The target was the bifunctional protein PyrR from Planctomycetota: MKRILDAKGLSAAIDRMVDELAGVCPADLPWAVVGIRTRGVALAERVKAQLAAKTGRELPLGWLDITLYRDDLHEMEASPLVRQTKIDFDPTDMCIILVDDVLFTGRTIRAALGALGDYGRPKVVRLAVLVDRGHRELPIAADVVGCRIETRRDEVVEVSMSETDDGDEVVARPAGSGR

The starting binder was a 126-residue nanobody: EVQLVESGGGLVQAGGSLRLFCAASGFTFSGHQMAWLRQAPGKRREWVADIMKRGWTLYADSVKDRFTISRDNAKNTVSLQMNSLKPEDTAIYFCARYAGPDELDPDVEGDEIAYWGQGTQVTVSS

In silico complex, binder last:
Amino acid sequence: MKRILDAKGLSAAIDRMVDELAGVCPADLPWAVVGIRTRGVALAERVKAQLAAKTGRELPLGWLDITLYRDDLHEMEASPLVRQTKIDFDPTDMCIILVDDVLFTGRTIRAALGALGDYGRPKVVRLAVLVDRGHRELPIAADVVGCRIETRRDEVVEVSMSETDDGDEVVARPAGSGR
Amino acid sequence: EVQLVESGGGLVQAGGSLRLFCAASGFTFSGHQMAWLRQAPGKRREWVADIMKRGWTLYADSVKDRFTISRDNAKNTVSLQMNSLKPEDTAIYFCARYAGPDELDPDVEGDEIAYWGQGTQVTVSS
Repeated sequence: MKRILDAKGLSAAIDRMVDELAGVCPADLPWAVVGIRTRGVALAERVKAQLAAKTGRELPLGWLDITLYRDDLHEMEASPLVRQTKIDFDPTDMCIILVDDVLFTGRTIRAALGALGDYGRPKVVRLAVLVDRGHRELPIAADVVGCRIETRRDEVVEVSMSETDDGDEVVARPAGSGR
Repeated sequence: EVQLVESGGGLVQAGGSLRLFCAASGFTFSGHQMAWLRQAPGKRREWVADIMKRGWTLYADSVKDRFTISRDNAKNTVSLQMNSLKPEDTAIYFCARYAGPDELDPDVEGDEIAYWGQGTQVTVSS
């Protein structure tokens, strides 16, 4: 097990992400923050809170369930559970700040863009991820990255946040080693 | 073996309240994210609420402010308090556990429900 970020490091990474988002989101558009379920929602809440404080903007918050948009849906052995997306605003012509905890193959982000499109047509989408762990399989990049790491494909990257877990940290470990 | 056993279902009048319980065994309960699901007649199973290891919660819009999910890690239980019940809440309610990180294919992104119980029937009459 290798600790990538402790609580102080995770806080600093989020602070940097918020500063960068304030600079890359078009000032002349309305903004909204959308988290990818489930851990991306907790991160999105922190990003929204800090970005609102920094900019003085009112920022709608939503989240996406991407299950029905996955390109590996037919390979899943159990019937997929449809969970609720919460987008109670019109994303059309907005800057949507899409938030997830870990960027891996890019397939989650592709699915999230598809799901978002059912609710409207954003003017731009800015992708913010806490960790970019590499191993991209699609031509997808984040606009804002908290931490870039190199991993083996068979490693698990775990983002822990005090809202959902035992505290703030990011670790990388071999599969099966953390239970 | 993972076991999830729901109880507390029954018949209740619209506007009434009911509390469901789920007893969990066969795994380290405190280390897992849990959920309640439901399935109404003729409909697909739908998500109702999540509860994280430390008690952080998410709710479907249709139940927000009426239902409260809670957990007791010392007793290995998940509960669902259901207030202001509507006929639309009539369903079989399932306690569920999400897959842990090691139970997912490394090539698969996202969260999945790994286990659920047999369910308990809730019927809300007009």

The site on PyrR consisted mostly of loops, with some helix and strand. In the starting complex, the nanobody's CDR2 lay against target residues T38 to E45 and the acidic loop from E163 to D166. CDR3 reached target F104, T105, T108 and R173, while the framework covered target L81, R83 and Q84.

Residues are numbered sequentially along each chain, without an antibody numbering scheme. Every structure and binding outcome here was computed, and none was measured.

## Design 1: R54L/D111F

In the starting nanobody, R54 formed a salt bridge with target D166, while D111 hydrogen-bonded to target T38 and lay against R83. Making both hydrophobic was predicted to be damaging. The variant could not be placed reliably on PyrR. Lost polar pairing was a plausible cause, although neither mutation was tested alone.

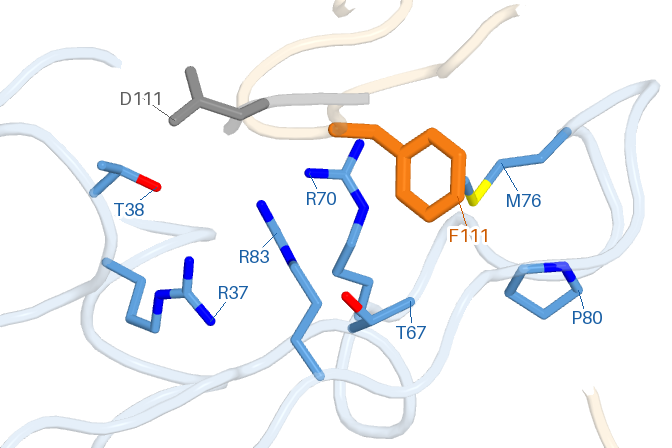
D111F, laid onto the earlier pose near target T38 and R83, with the old side chain gray, the new one orange and target residues blue. Each close-up shows one of several predicted models, with close polar atoms joined by dashes; only those that persist from model to model count as bonds in the text.

## Design 2: W56R

Arginine replaced a CDR2 tryptophan that rested on target V41, A42, E45, E163 and T164. This was predicted to be damaging, and no dependable binding geometry emerged. Despite the nearby glutamates, a flexible, charged side chain probably could not replace a broad ring against the target's valine and alanine.

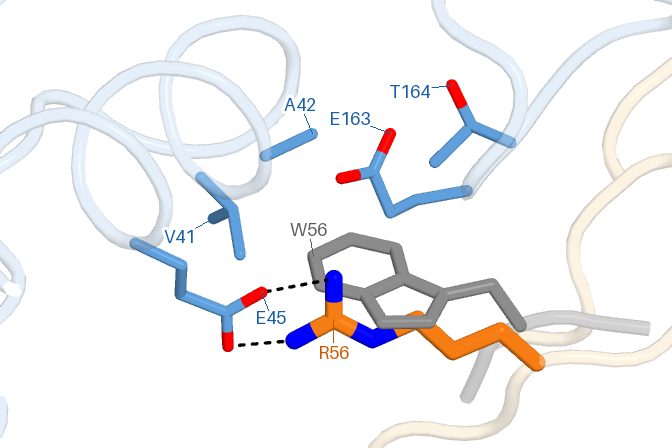
W56R beside target V41, A42, E45, E163 and T164.

## Design 3: D50W/R54K

Binder D50 had no consistent partner, whereas R54 met target D165 and D166. Mutating them together was predicted to be damaging, leaving the complex poorly defined. Lysine kept the positive charge, so the cause may have been its different geometry, the bulk of tryptophan, or both.

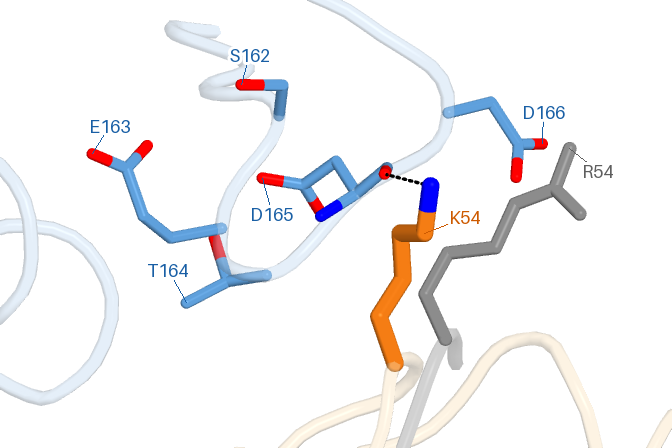
R54K by the target loop from S162 to D166.

## Design 4: L58H

L58 in CDR2 leaned against target W63. Histidine in its place was predicted to be damaging. No trustworthy contacts could be read from the model, but a more polar side chain likely suited the tryptophan surface less well.

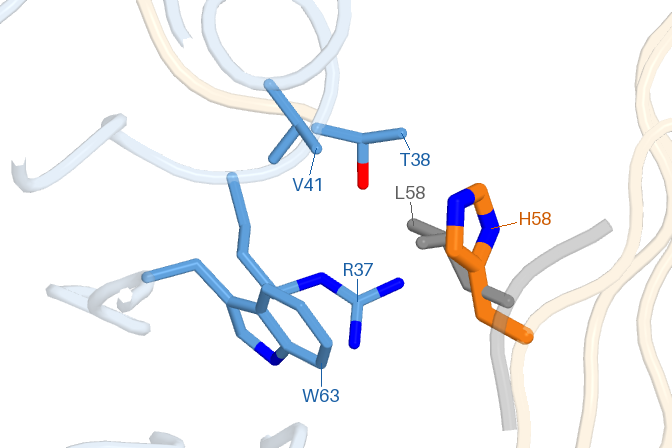
L58H with target R37, T38, V41 and W63.

## Design 5: Q33A/K53V

Q33 in CDR1 only grazed target T38, while K53 in CDR2 made a salt bridge with target D165. The double mutation was predicted to be damaging and gave no convincing placement. Losing the charge pair seemed the simplest explanation, though Q33A could also have contributed.

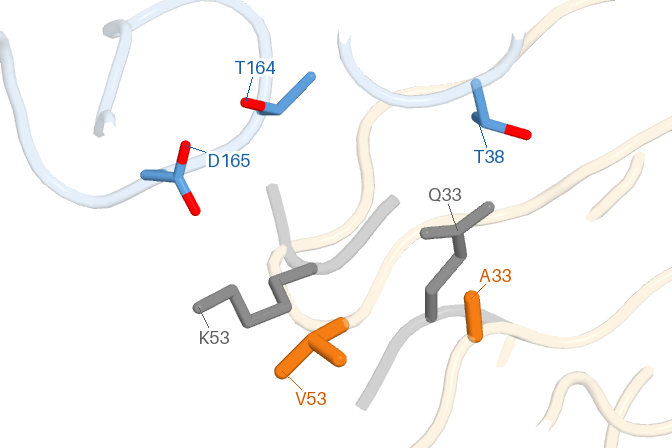
K53V and Q33A near target T38, T164 and D165.

## Design 6: E112K

This mutation reversed the charge of a CDR3 residue that brushed target R70. The reversal was predicted to be damaging, and the nanobody's position became uncertain. Lysine may have been repelled by the arginine, since charges interact even without close packing.

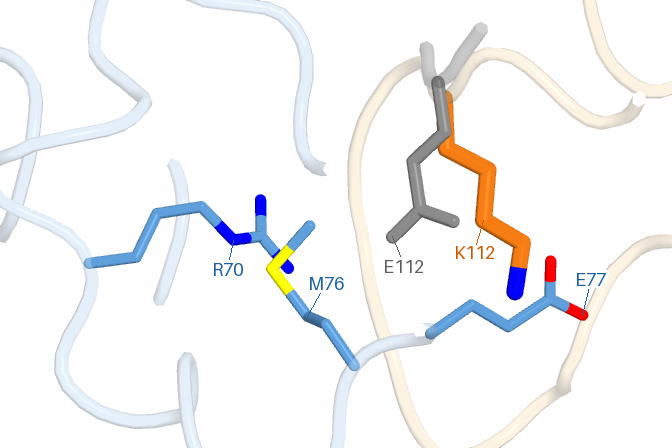
E112K near target R70, M76 and E77.

## Design 7: D102N/V108D

Binder D102 formed a salt bridge with target R173 and hydrogen-bonded to the backbone of G176. Binder V108 lightly touched target R70. The pair of mutations was predicted to be damaging, so the starting nanobody remained the current lead. No reliable complex was obtained. Asparagine could not keep the salt bridge, a likely cost that could not be separated from the new charge at 108.

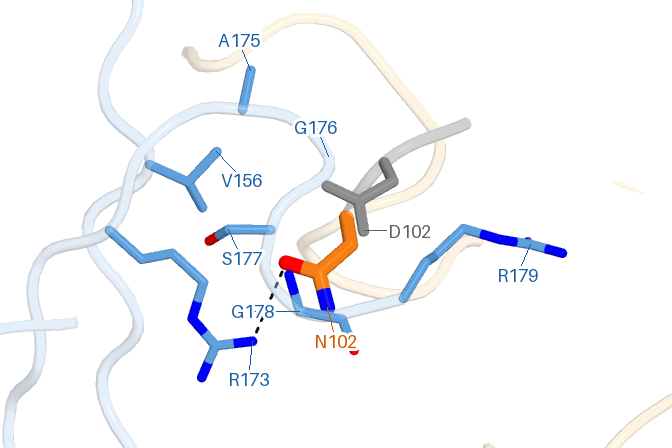
D102N beside target R173 and G176.

## Design 8: P101Y/P106Y

Two CDR3 prolines became tyrosines. P101 had rested on target E158, and P106 had skimmed target F104 and R153. The combination was predicted to be advantageous and became the current lead.

Y101 lay against target R39, V156 and E158, hydrogen-bonding to R39 and the V159 backbone. Y106 met target R70, D72 and R107 and hydrogen-bonded to D71. Binder D107 exchanged its salt bridge with target R153 for hydrogen bonds to the backbone of target T105 and R107. Tyrosine's ring and hydroxyl probably suited these polar surfaces, and removing the prolines may have let the loop rearrange. Neither mutation could be credited alone.

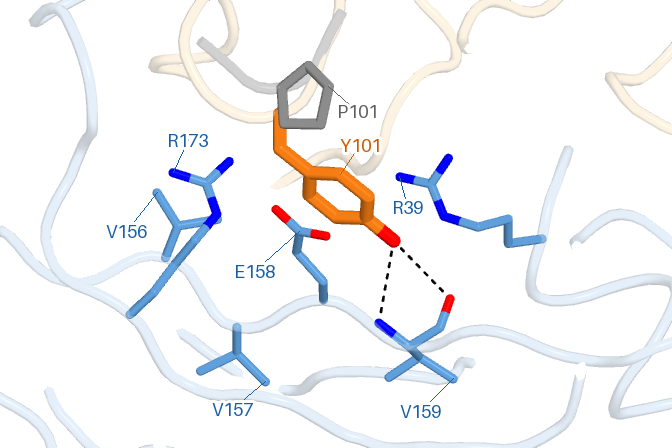
P101Y among target R39, V156, E158 and V159.

## Design 9: M52Y/V108S

In the current lead, M52 contacted target T38 and T164, and V108 now sat against target I66 and T108. Predicted to be advantageous together, both mutations were carried forward.

Y52 kept methionine's partners and added a hydrogen bond to the target T38 backbone, while S108 only grazed target T108. Binder R54 gained a hydrogen bond to the target S162 backbone, and W56 gained contact with target E45. A better-seated CDR2 was one possible reason, and a smaller, polar residue at 108 was another.

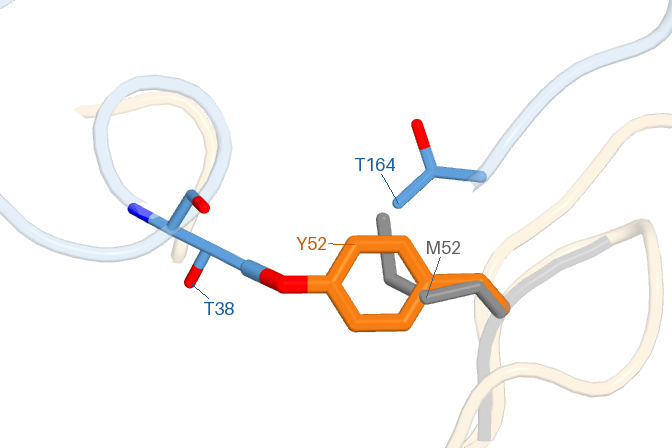
M52Y with target T38 and T164.

## Design 10: Y52R

Arginine replaced the new tyrosine, which touched target T38 and T164. The exchange was predicted to be damaging. R52 retained both partners and the backbone hydrogen bond, although binder W56 lost its contact with target E45. The contacts explained little, but an aromatic ring may have supported CDR2 better.

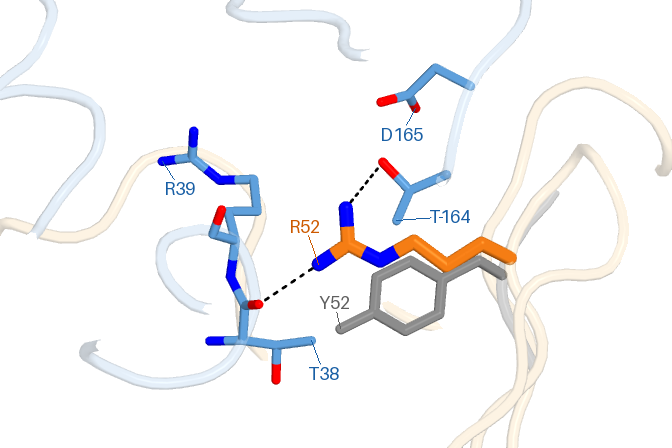
Y52R near target T38, R39, T164 and D165.

## Design 11: Y59N/D107Q

Binder Y59 had marginal contact with target Q84, whereas D107 hydrogen-bonded to target T105 and the backbone of R107 and T108. Changing both was predicted to be damaging.

N59 remained marginal, and Q107 gave up those hydrogen bonds to lie against target F104. Binder E109 gained a hydrogen bond to target T108, while R54 lost its bond to target S162. A short, negative aspartate probably fitted the target's backbone amides better than glutamine, although Y59N might also have mattered.

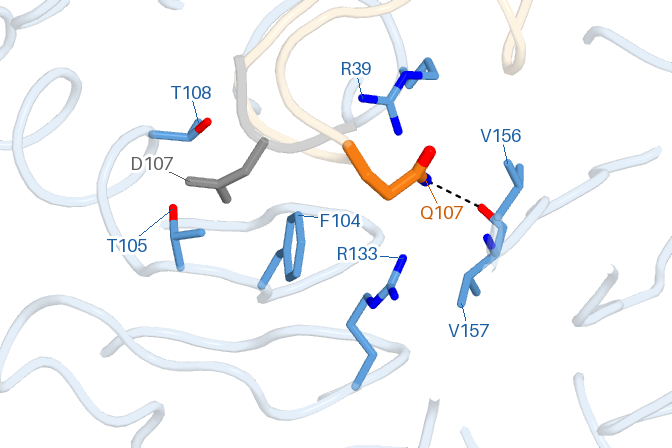
D107Q beside target F104, T105 and T108.

## Design 12: D102Y/Y106E

Binder D102 still paired with target R173 and G176, while Y106 had no persistent contact in the model of the current lead. These mutations were predicted to be severely damaging, and no credible binding arrangement remained. As in design 7, removal of the D102 charge was a suspect, but it again came with a new acidic residue elsewhere in CDR3.

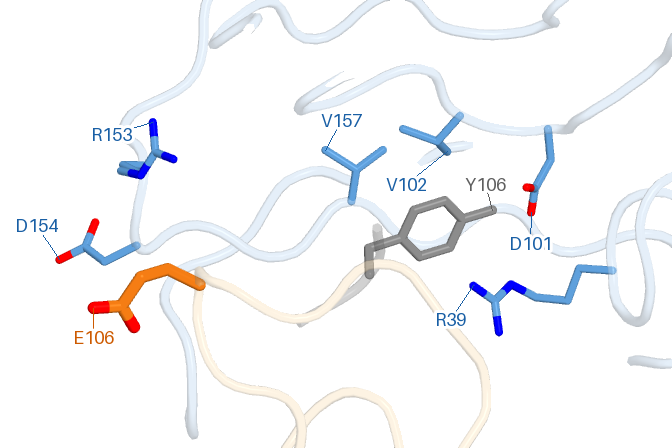
Y106E, laid onto the earlier pose, with target R39, D101, R153 and D154.

## Design 13: G55D

G55 in CDR2 had no regular contact with PyrR. Aspartate there was predicted to be advantageous and joined the current lead.

D55 found no steady partner either. However, binder K53 gained a backbone-to-backbone hydrogen bond with target T164, while binder R54 stopped resting on that threonine. The effect was probably indirect, through the shape of the CDR2 turn.

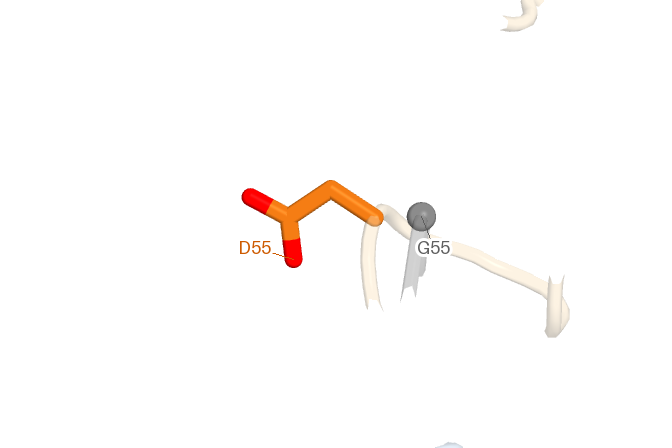
G55D, with no target residue close enough to be drawn.

## Design 14: D107S/D111A

Binder D107 hydrogen-bonded to the side chains and backbone of target T105 and T108. Binder D111 touched target T38 and formed a salt bridge with R83. Trimming both aspartates was predicted to be damaging.

S107 and A111 scarcely reached the target, and the backbone bond between binder K53 and target T164 disappeared. The smaller, neutral side chains likely lacked the reach and charge to anchor CDR3, though their separate effects were unknown.

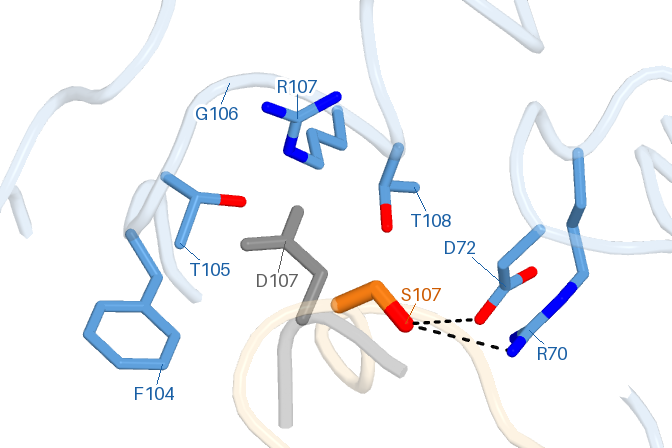
D107S near target T105, R107 and T108.

## Design 15: L104Q

L104 in CDR3 made only glancing contact with target R39. Glutamine was predicted to be advantageous and was kept. Q104 had no consistent target partner, so the contacts did not explain the gain. A polar side chain may simply have suited a position outside the packed interface.

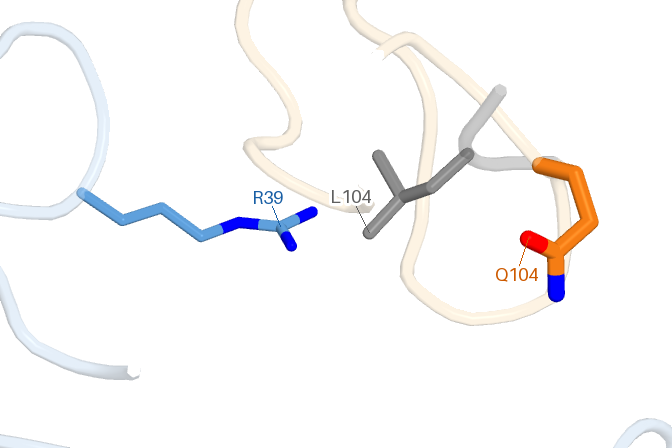
L104Q near target R39.

## The resulting nanobody

The best design was design 15, which carried M52Y/G55D/P101Y/L104Q/P106Y/V108S: EVQLVESGGGLVQAGGSLRLFCAASGFTFSGHQMAWLRQAPGKRREWVADIYKRDWTLYADSVKDRFTISRDNAKNTVSLQMNSLKPEDTAIYFCARYAGYDEQDYDSEGDEIAYWGQGTQVTVSS

Together, these mutations were predicted to be strongly advantageous over the start, although confidence in the modelled interface was only moderate.

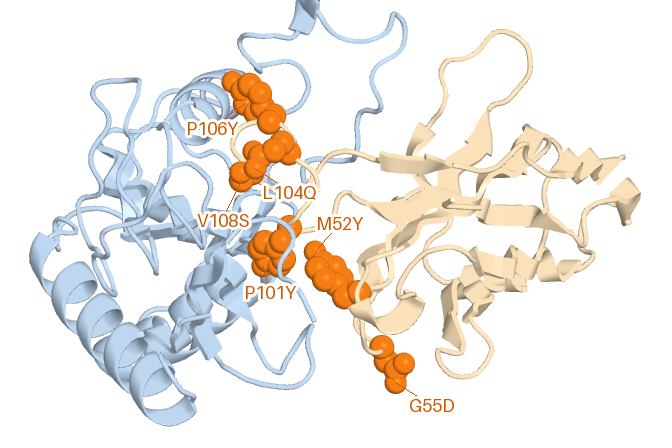
The final complex, with PyrR pale blue, the nanobody pale orange and side chains that differ from the start as orange spheres.

## What PyrR wants from a binder

In CDR2, the predictions favored W56 against the target's V41 and A42, hydrophobic L58 against target W63, and tyrosine over arginine at 52. Basic K53 and R54 faced the target's acidic loop. Framework L37 and W47, with I113 of CDR3, covered the target's L81 to Q84 stretch but were never varied.

In CDR3, the predictions favored tyrosines at 101 and 106, introduced together, with steadier contacts at 101. They also favored keeping acidic side chains: D102 by target R173, D107 by target T105 and T108, D111 by target T38 and R83, and E112 by target R70. Polar D55 and Q104 helped without steady contacts of their own.

The changes to avoid, according to these predictions, were putting charged or polar residues at 56 and 58, reversing the charge at 112, and removing the CDR3 aspartates or the CDR2 basic residues. That last warning rested on paired mutations, so it was less certain for any single position.